A binder for this face of the *Escherichia coli* replication protein RepA has to satisfy two kinds of chemistry at once. Aromatic and greasy side chains on the target's helices offer a surface to bury against, while lysines and arginines close by reward negative charge and repel positive charge. The starting minibinder, 83 residues long, meets this mixture mainly with its first helix. Structures and outcomes alike are computed from modelled interfaces; none has been measured by experiment.

Target, RepA: MDMRVLRLIKRSPMALDIYCWATYRVSYLKRGTIIPWLGLMEQMGSNYSDVRDFRRRFNDGLEKVQRAWPGLDATPTDKGLLIKPGAPQVPRRKKYRTEGY

Starting binder, the first parent sequence: SEEERELRKLILAGIARFAYISAKKKYPNITLDEYVDYARKKYDIDPKDKKEFRLFKRLAKRFMEKKNYKNYKEIVEEDEEEQ

Predicted complex (target, then binder):
């Protein structure tokens, strides 16, 4: 594990938010979906008043997250964030997966 | 490693935060137990993993009690100081 990338995520508030939010969101994602930018702001509890400013900050943070989590299949689009199922990449204890494992 | 354990705690706190935002929107009067159950089913937190589940419940309780949900890093630090 590249500790320099982990430290970059921990020191960047938006990148840390994205990492944590995506870990939660992909856990119950069944198929690819586009999350509209306003909905994403709501899901992340964002205080931004301008969705264009949020979108710019999000895109910068996502680039950092994807260095630490290359398997995160998330692509910004004009409509919103295209996000697809995938395994979370977190340093965690062995997780029980009930039926599907 | 200690840095990986710290990141794991931050992610768990972030999960509690984002699950709370989602749960509270759907169920404005949600109780702590209902919110924890909601989050567990979404993120697949096994209640048989007692150490992780207890930590998650403590973090979730702190989010539910606080009026400001902005800084889950601070929530982790407060939990660690009380342990």
């Amino acid at each position: 594990m590249d500790m320099r990338v982990l430290r970059l995520i921990k020191r960047s508030p938006m990148a840390l938010d994205i990492y944590c939010w995506a870990t939660y969101r992909v856990s119950y994602l069944k198929r690819g979906t586009i999350i509209p930018w306003l909905g994403l702001m709501e899901q992340m509890g964002s205080n931004y008043s301008d969705v264009r400013d949020f979108r710019r900050r999000f895109n910068d943070g996502l680039e950092k997250v994807q260095r630490a989590w290359p398997g995160l299949d998330a692509t910004p689009t004009d409509k919103g964030l295209l996000i697809k199922p995938g395994a979370p990449q977190v340093p965690r204890r062995k997780k029980y997966r009930t039926e599907g494992y | 490693s200690e840095e990986e354990r710290e990141l794991r705690k931050l992610i768990l706190a972030g999960i509690a935060r984002f699950a709370y935002i989602s749960a509270k929107k759907k169920y404005p009067n949600i109780t702590l137990d209902e919110y924890v159950d909601y989050a567990r089913k979404k993120y697949d937190i096994d209640p048989k993993d007692k150490k992780e589940f207890r930590l998650f419940k403590r973090l979730a309780k702190r989010f539910m009690e606080k009026k400001n949900y902005k800084n889950y890093k601070e929530i982790v630090e407060e939990d660690e100081e009380e342990q």

In the starting model, binder F18 sits at the centre of helix 1's contact, against target D17, C20, W21, Y24 and M44. Binder I11 and I15 continue the greasy stripe, over target Y19, C20, T23 and Y24. Near the start of the helix, binder E3 and E6 form salt bridges with target R7 and K10, and L7 packs against target L6 and P91. Binder K42 and Y43 in helix 2 and Y72 in helix 4 complete the main contacts.

Trial 1 makes two edits in helix 1, R17K and S22E. The pair is a better predicted binder than the parent sequence, and both edits are carried forward. R17 hydrogen-bonds to the backbone of target M44, and K17 makes only slight contact there. S22 has little contact with target Y24, whereas E22 packs on it and hydrogen-bonds to both Y24 and Y28. The new polar contacts with the tyrosines may account for the gain, but the edits are not separated.

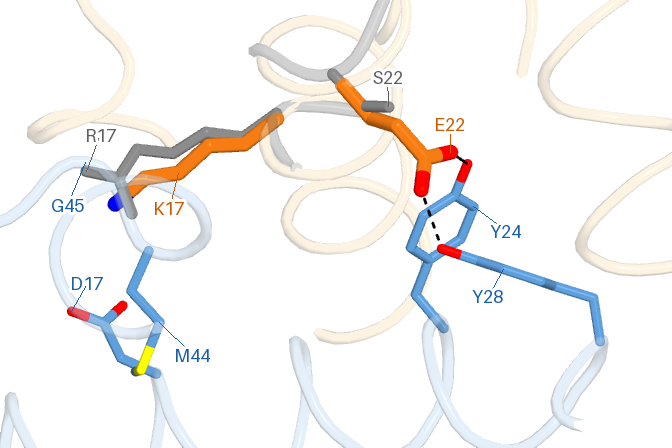
R17K and S22E near target D17, Y24, Y28, M44 and G45, with the old side chains gray, the new ones orange and the target's residues blue. Only one of the repeated predictions is pictured each time, with dashes for its possible hydrogen bonds; the text goes by what most predictions agree on, which may be fewer bonds.

Trial 2 combines F18M and I21Y, both in helix 1. Predicted affinity decreases greatly, and the parent sequence stays. F18 packs on target D17, C20, W21 and M44; M18 touches Y24 and R25 instead. At position 21, contact moves from target Q43 to E42. The binder also shifts in its pose and loses the E6 salt bridge with target K10, so the cost cannot be assigned to either edit.

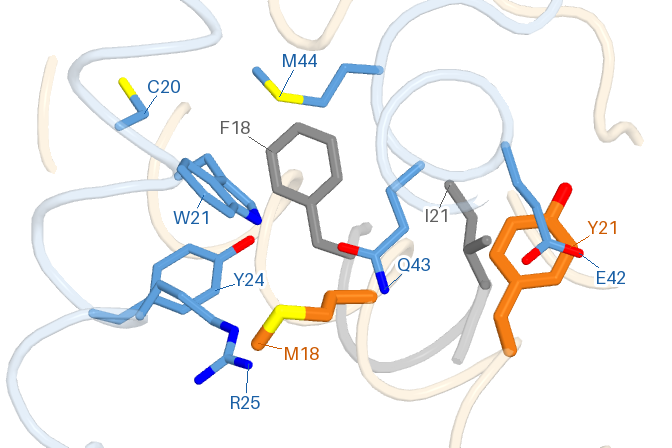
F18M and I21Y beside target C20, W21, Y24, R25, E42, Q43 and M44.

Trial 3 tests I21N alone, and the edit is predicted to bind far more weakly, so it is dropped. I21 packs on target Q43, while N21 has only marginal contact with Q43 and G45. Asparagine is smaller and more polar than isoleucine, which probably weakens the packing here.

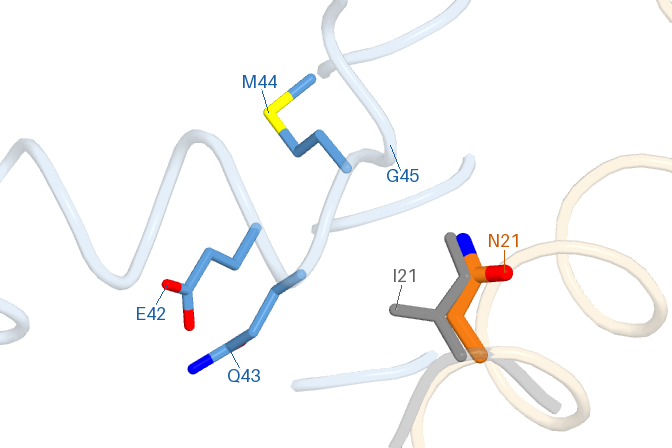
I21N beside target E42, Q43, M44 and G45.

Trial 4 tests F18W alone. It comes out far behind the parent sequence in the prediction and is not kept. W18 still packs on target W21 and M44 and adds Y24 and Q43, but it gives up D17 and C20. Elsewhere, I11 loses target T23 and I15 loses Y24. The larger ring system probably fits less well in a space that suits phenylalanine.

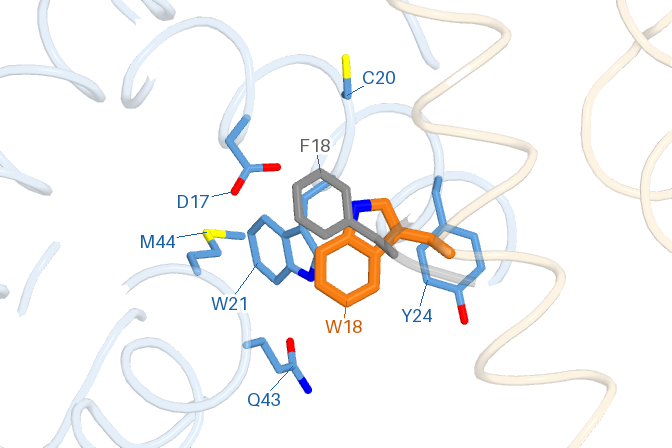
F18W beside target D17, C20, W21, Y24, Q43 and M44.

Trial 5 pairs F18H with its neighbour edit A19M. This double variant is a much poorer predicted binder, and the parent sequence is retained. H18 keeps packing on target C20, W21 and M44 and gains hydrogen bonds to D17, through both its side chain and its backbone. M19 packs on Y24, as A19 does. The pose shifts, though, and histidine's greater polarity may suit this greasy contact less well; the share due to A19M is unknown.

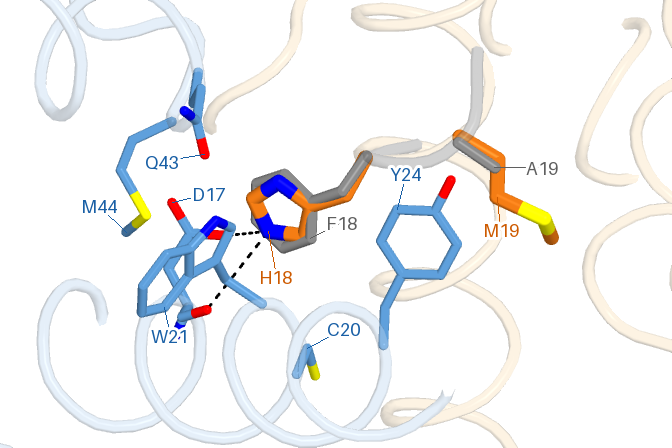
F18H and A19M beside target D17, C20, W21, Y24, Q43 and M44.

Trial 6 joins A19F in helix 1 to K73Q in helix 4, and the pair is predicted to diminish binding severely. Neither edit is kept. F19 adds target Y28 to the Y24 contact that A19 already has, and Q73 gains packing on L16 where K73 has no steady contact. Both local changes look favorable, so they do not explain the result; the bulk of F19 beside F18 is one possible cause.

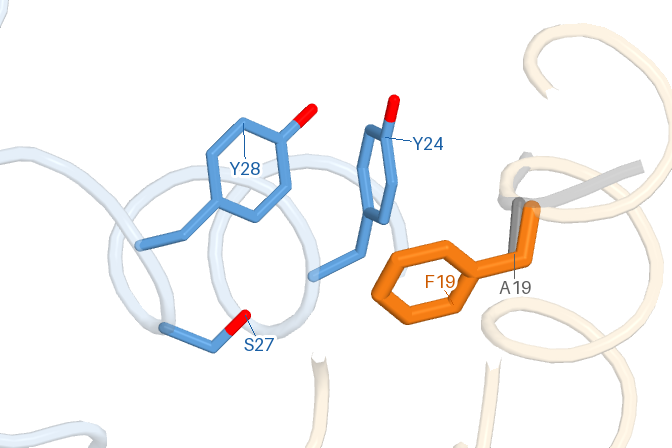
A19F beside target Y24, S27 and Y28.

Trial 7 makes the single edit E22N, at a position already changed in the parent sequence. Predicted affinity decreases greatly, and E22 remains. N22 still packs on target Y24 but loses the hydrogen bonds to Y24 and Y28. Asparagine is shorter and uncharged, and it is likely a poorer partner for the two tyrosines.

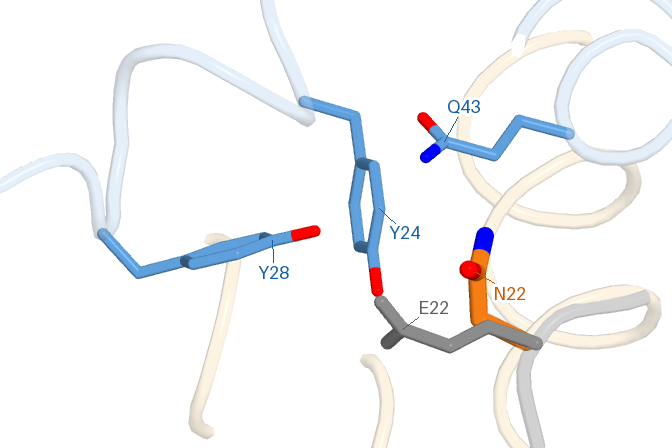
E22N beside target Y24, Y28 and Q43.

Trial 8 puts a charge into the greasy stripe with I11E. The prediction shows no real change, and the parent sequence stays. I11 packs on target Y19, C20 and T23; E11 keeps only Y19 but adds a hydrogen bond to it. That polar contact may offset the lost packing.

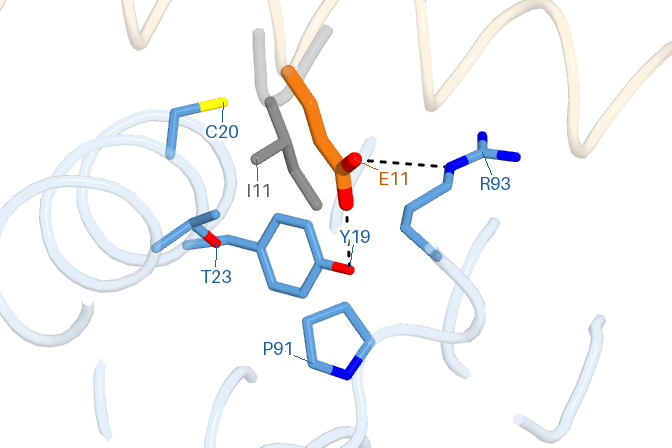
I11E beside target Y19, C20, T23, P91 and R93.

Trial 9 cuts the central side chain back with F18A. The edit is predicted to bind far more weakly and is discarded. The model finds no reliable placement for this variant, so its new contacts cannot be read. What is removed is clear enough: an aromatic ring that packs on target D17, C20, W21 and M44, which a methyl group is too small to replace.

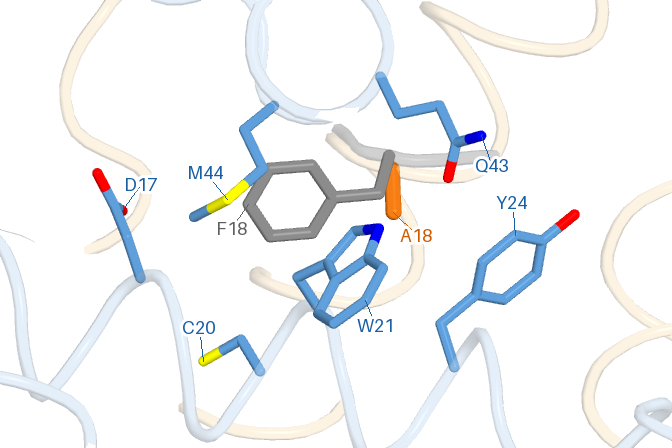
F18A, laid onto the earlier design's pose, beside target D17, C20, W21, Y24, Q43 and M44.

Trial 10 combines G14Q in helix 1 with Y72V in helix 4, and the double variant is a far poorer predicted binder. Both edits are dropped. G14 lies close to target C20 with little contact, while Y72 packs on L16 and C20 and hydrogen-bonds to D17. Valine cannot make that side-chain hydrogen bond, and glutamine brings new bulk, but no dependable pose shows which matters more.

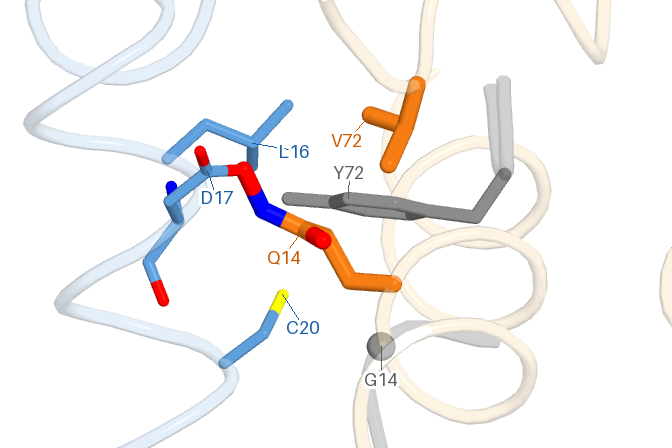
Y72V and G14Q beside target L16, D17 and C20.

Trial 11 returns to F18W, now together with Y72V. The pair comes out behind the parent sequence, plainly though not by the widest margin, and is not kept. W18 retains all of F18's target contacts and adds packing on Y24 and Q43 as well as hydrogen bonds. V72 keeps C20 but loses L16 and the side-chain hydrogen bond to D17. The pose also shifts, and binder R8 comes close to target R92, a likely repulsion. Extra contacts at position 18 evidently do not guarantee a better prediction.

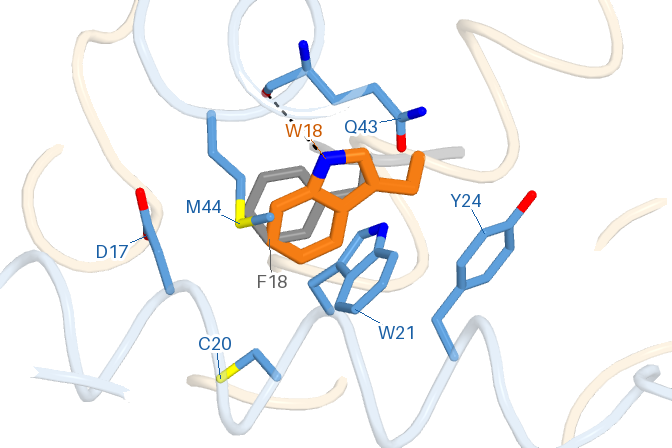
F18W beside target D17, C20, W21, Y24, Q43 and M44.

Trial 12 pairs E3T, near the start of helix 1, with K42V in helix 2. The variant is predicted to bind more weakly, so the parent sequence stands. E3 forms salt bridges with target R7 and K10; T3 packs on M3 and L6 but has no charge to offer. V42 still packs on target Y24 and Y28, though the backbone hydrogen bond to S27 is gone. Loss of the salt bridges is a plausible cause, but the effects are not separated.

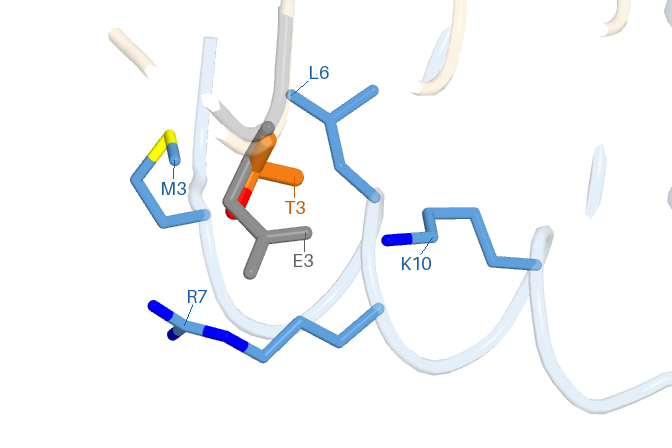
E3T beside target M3, L6, R7 and K10.

Trial 13 changes two neighbouring loop residues, Y69F and K70M. Predicted affinity is about the same, and neither edit is adopted. None of the four side chains has a steady contact with the target, which fits the flat result. Binder E4 and L7 do lose their packing on target P91 here, as they also do in trial 8, so that loss alone need not be costly.

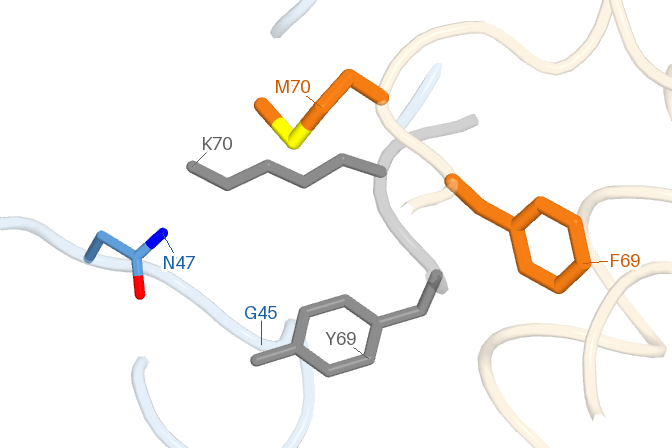
K70M and Y69F near target G45 and N47.

Trial 14 combines F18V with K42W, and the pair is predicted to weaken binding greatly. The parent sequence is kept. V18 touches target W21 and Y24 but no longer D17, C20 or M44, while W42 keeps Y24 and loses Y28. Valine is smaller than phenylalanine and has no ring, so it probably fills the site poorly. The pose shifts too, and K42W may add to the cost.

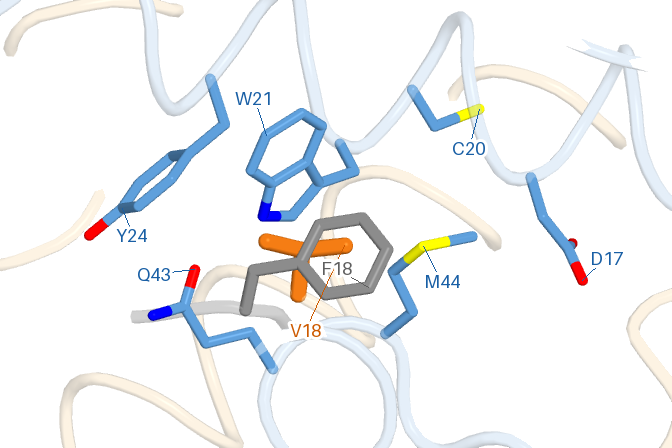
F18V beside target D17, C20, W21, Y24, Q43 and M44.

Trial 15 makes one edit in helix 1, R8I. It is predicted to bind much more tightly than the parent sequence, and it is carried forward. R8 packs on target R93 but places like charges close together; I8 packs on P91 instead. Binder E4 gains a salt bridge with target R92, and I11 now reaches V90. Relief of the charge repulsion, with a greasy contact in its place, probably contributes to the gain.

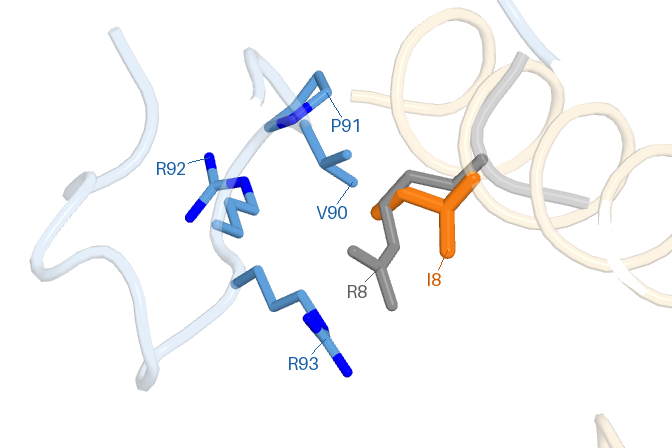
R8I beside target V90, P91, R92 and R93.

Trial 16 starts from this new parent sequence and pairs E4D with I11L. Predicted affinity falls steeply, and both edits are rejected. E4 packs on target P91 and pairs with R92, but the shorter D4 only grazes M3. L11 keeps every target contact of I11 and adds C20. The contacts therefore point towards position 4, without proving that I11L is harmless.

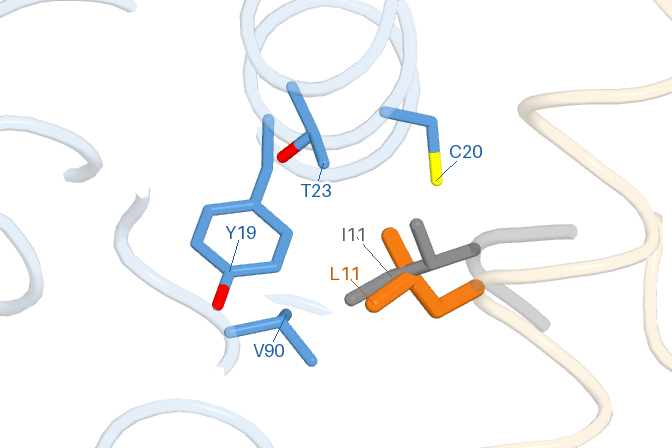
I11L beside target Y19, C20, T23 and V90.

Trial 17 changes E4 alone, to glutamine: E4Q. It is a poorer predicted binder, and E4 stays. Q4 loses both P91 and the salt bridge with target R92, keeping slight contact with M1 and M3. Glutamine is close to glutamate in size but has no charge, so the missing salt bridge is a likely reason. Salt bridges from binder D44 and E52 to target K95 and R93 disappear as well.

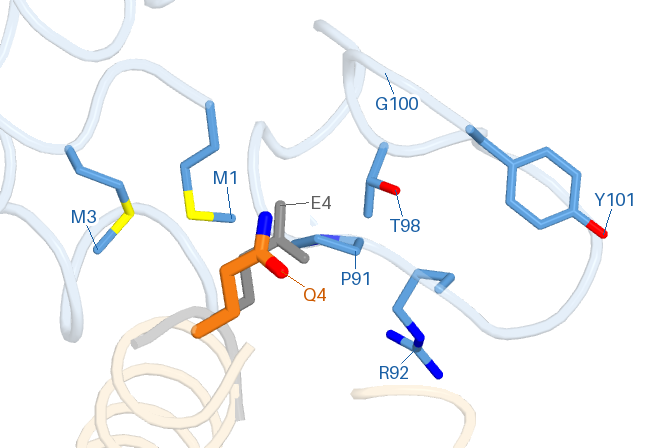
E4Q beside target M1, M3, P91, R92, T98, G100 and Y101.

Trial 18 tests L10K in helix 1, and the edit is predicted to diminish binding strongly. It is not kept. The binder's L10 packs on the target's own K10; the binder's new lysine sets a second positive charge beside it. Repulsion is the probable cause. The salt bridges from binder E4 to target R92 and from E52 to R93 are also lost.

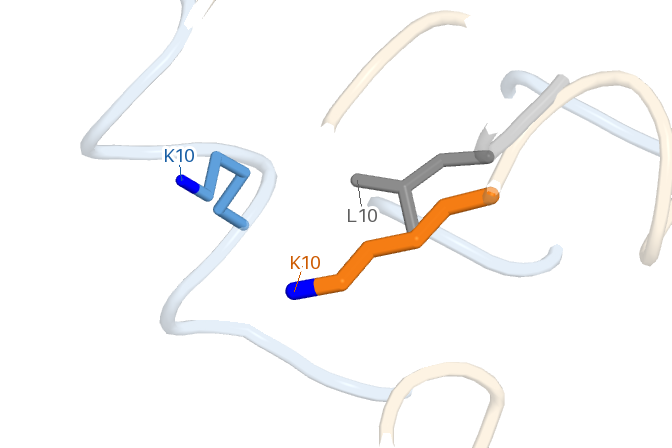
L10K on the binder beside target K10.

Trial 19 repeats I11E, this time with I8 in the parent sequence. The edit now comes out far behind in the prediction and is dropped. I11 packs on target Y19, T23 and V90; E11 keeps Y19 alone, and without the hydrogen bond seen in trial 8. A charged side chain is probably a poor substitute for that greasy contact. The D44 salt bridge with target K95 is lost too.

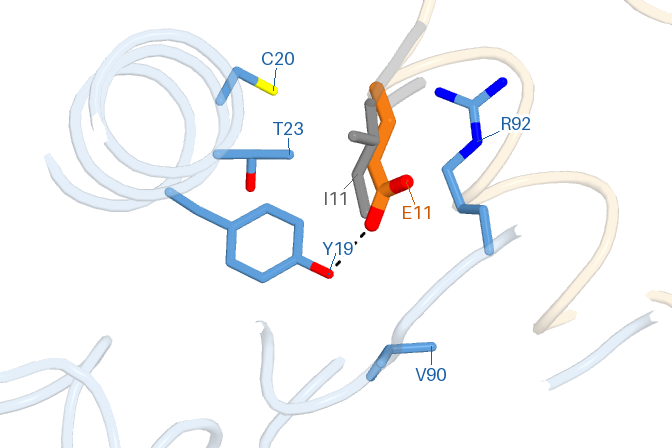
I11E beside target Y19, C20, T23, V90 and R92.

The best design overall is the one from trial 15. It differs from the start by R8I, R17K and S22E, and it is a far better predicted binder than the starting sequence.

Final binder: SEEERELIKLILAGIAKFAYIEAKKKYPNITLDEYVDYARKKYDIDPKDKKEFRLFKRLAKRFMEKKNYKNYKEIVEEDEEEQ

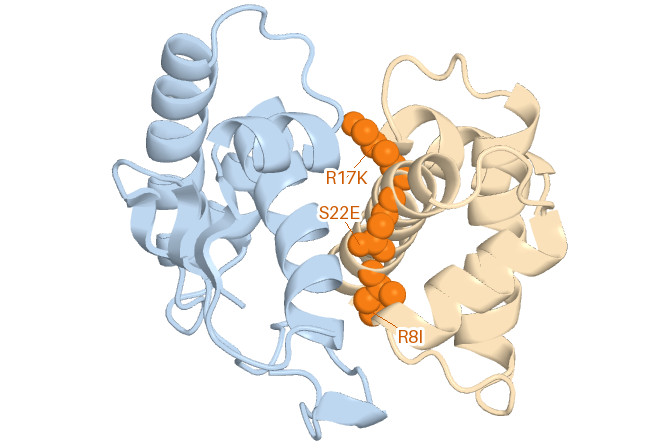
The whole final complex, with the target pale blue, the binder pale orange and the side chains that differ from the start shown as orange spheres.

For this target, the predictions favor a first helix that is greasy along its middle and negative where it meets target lysines, arginines and tyrosines. Position 18 wants phenylalanine: alanine and tryptophan each fail alone, and methionine, histidine and valine fail in pairs. Isoleucine suits position 21, where asparagine is costly, and position 11, where glutamate is tolerated in one parent sequence but not in the next. Leucine suits position 10, against target K10. Small alanine at position 19 looks preferable to methionine or phenylalanine, though both were tried only alongside other edits.

Glutamate is favored at position 4, facing target R92, and at position 22, facing target Y24 and Y28. E3 and Y72 also appear worth keeping, with less certainty because their edits came in pairs. At position 8, an uncharged, greasy residue is much preferred to arginine. The main things to avoid are positive charge beside target K10, R92 or R93, trimming or enlarging F18, and judging an edit by its added contacts alone.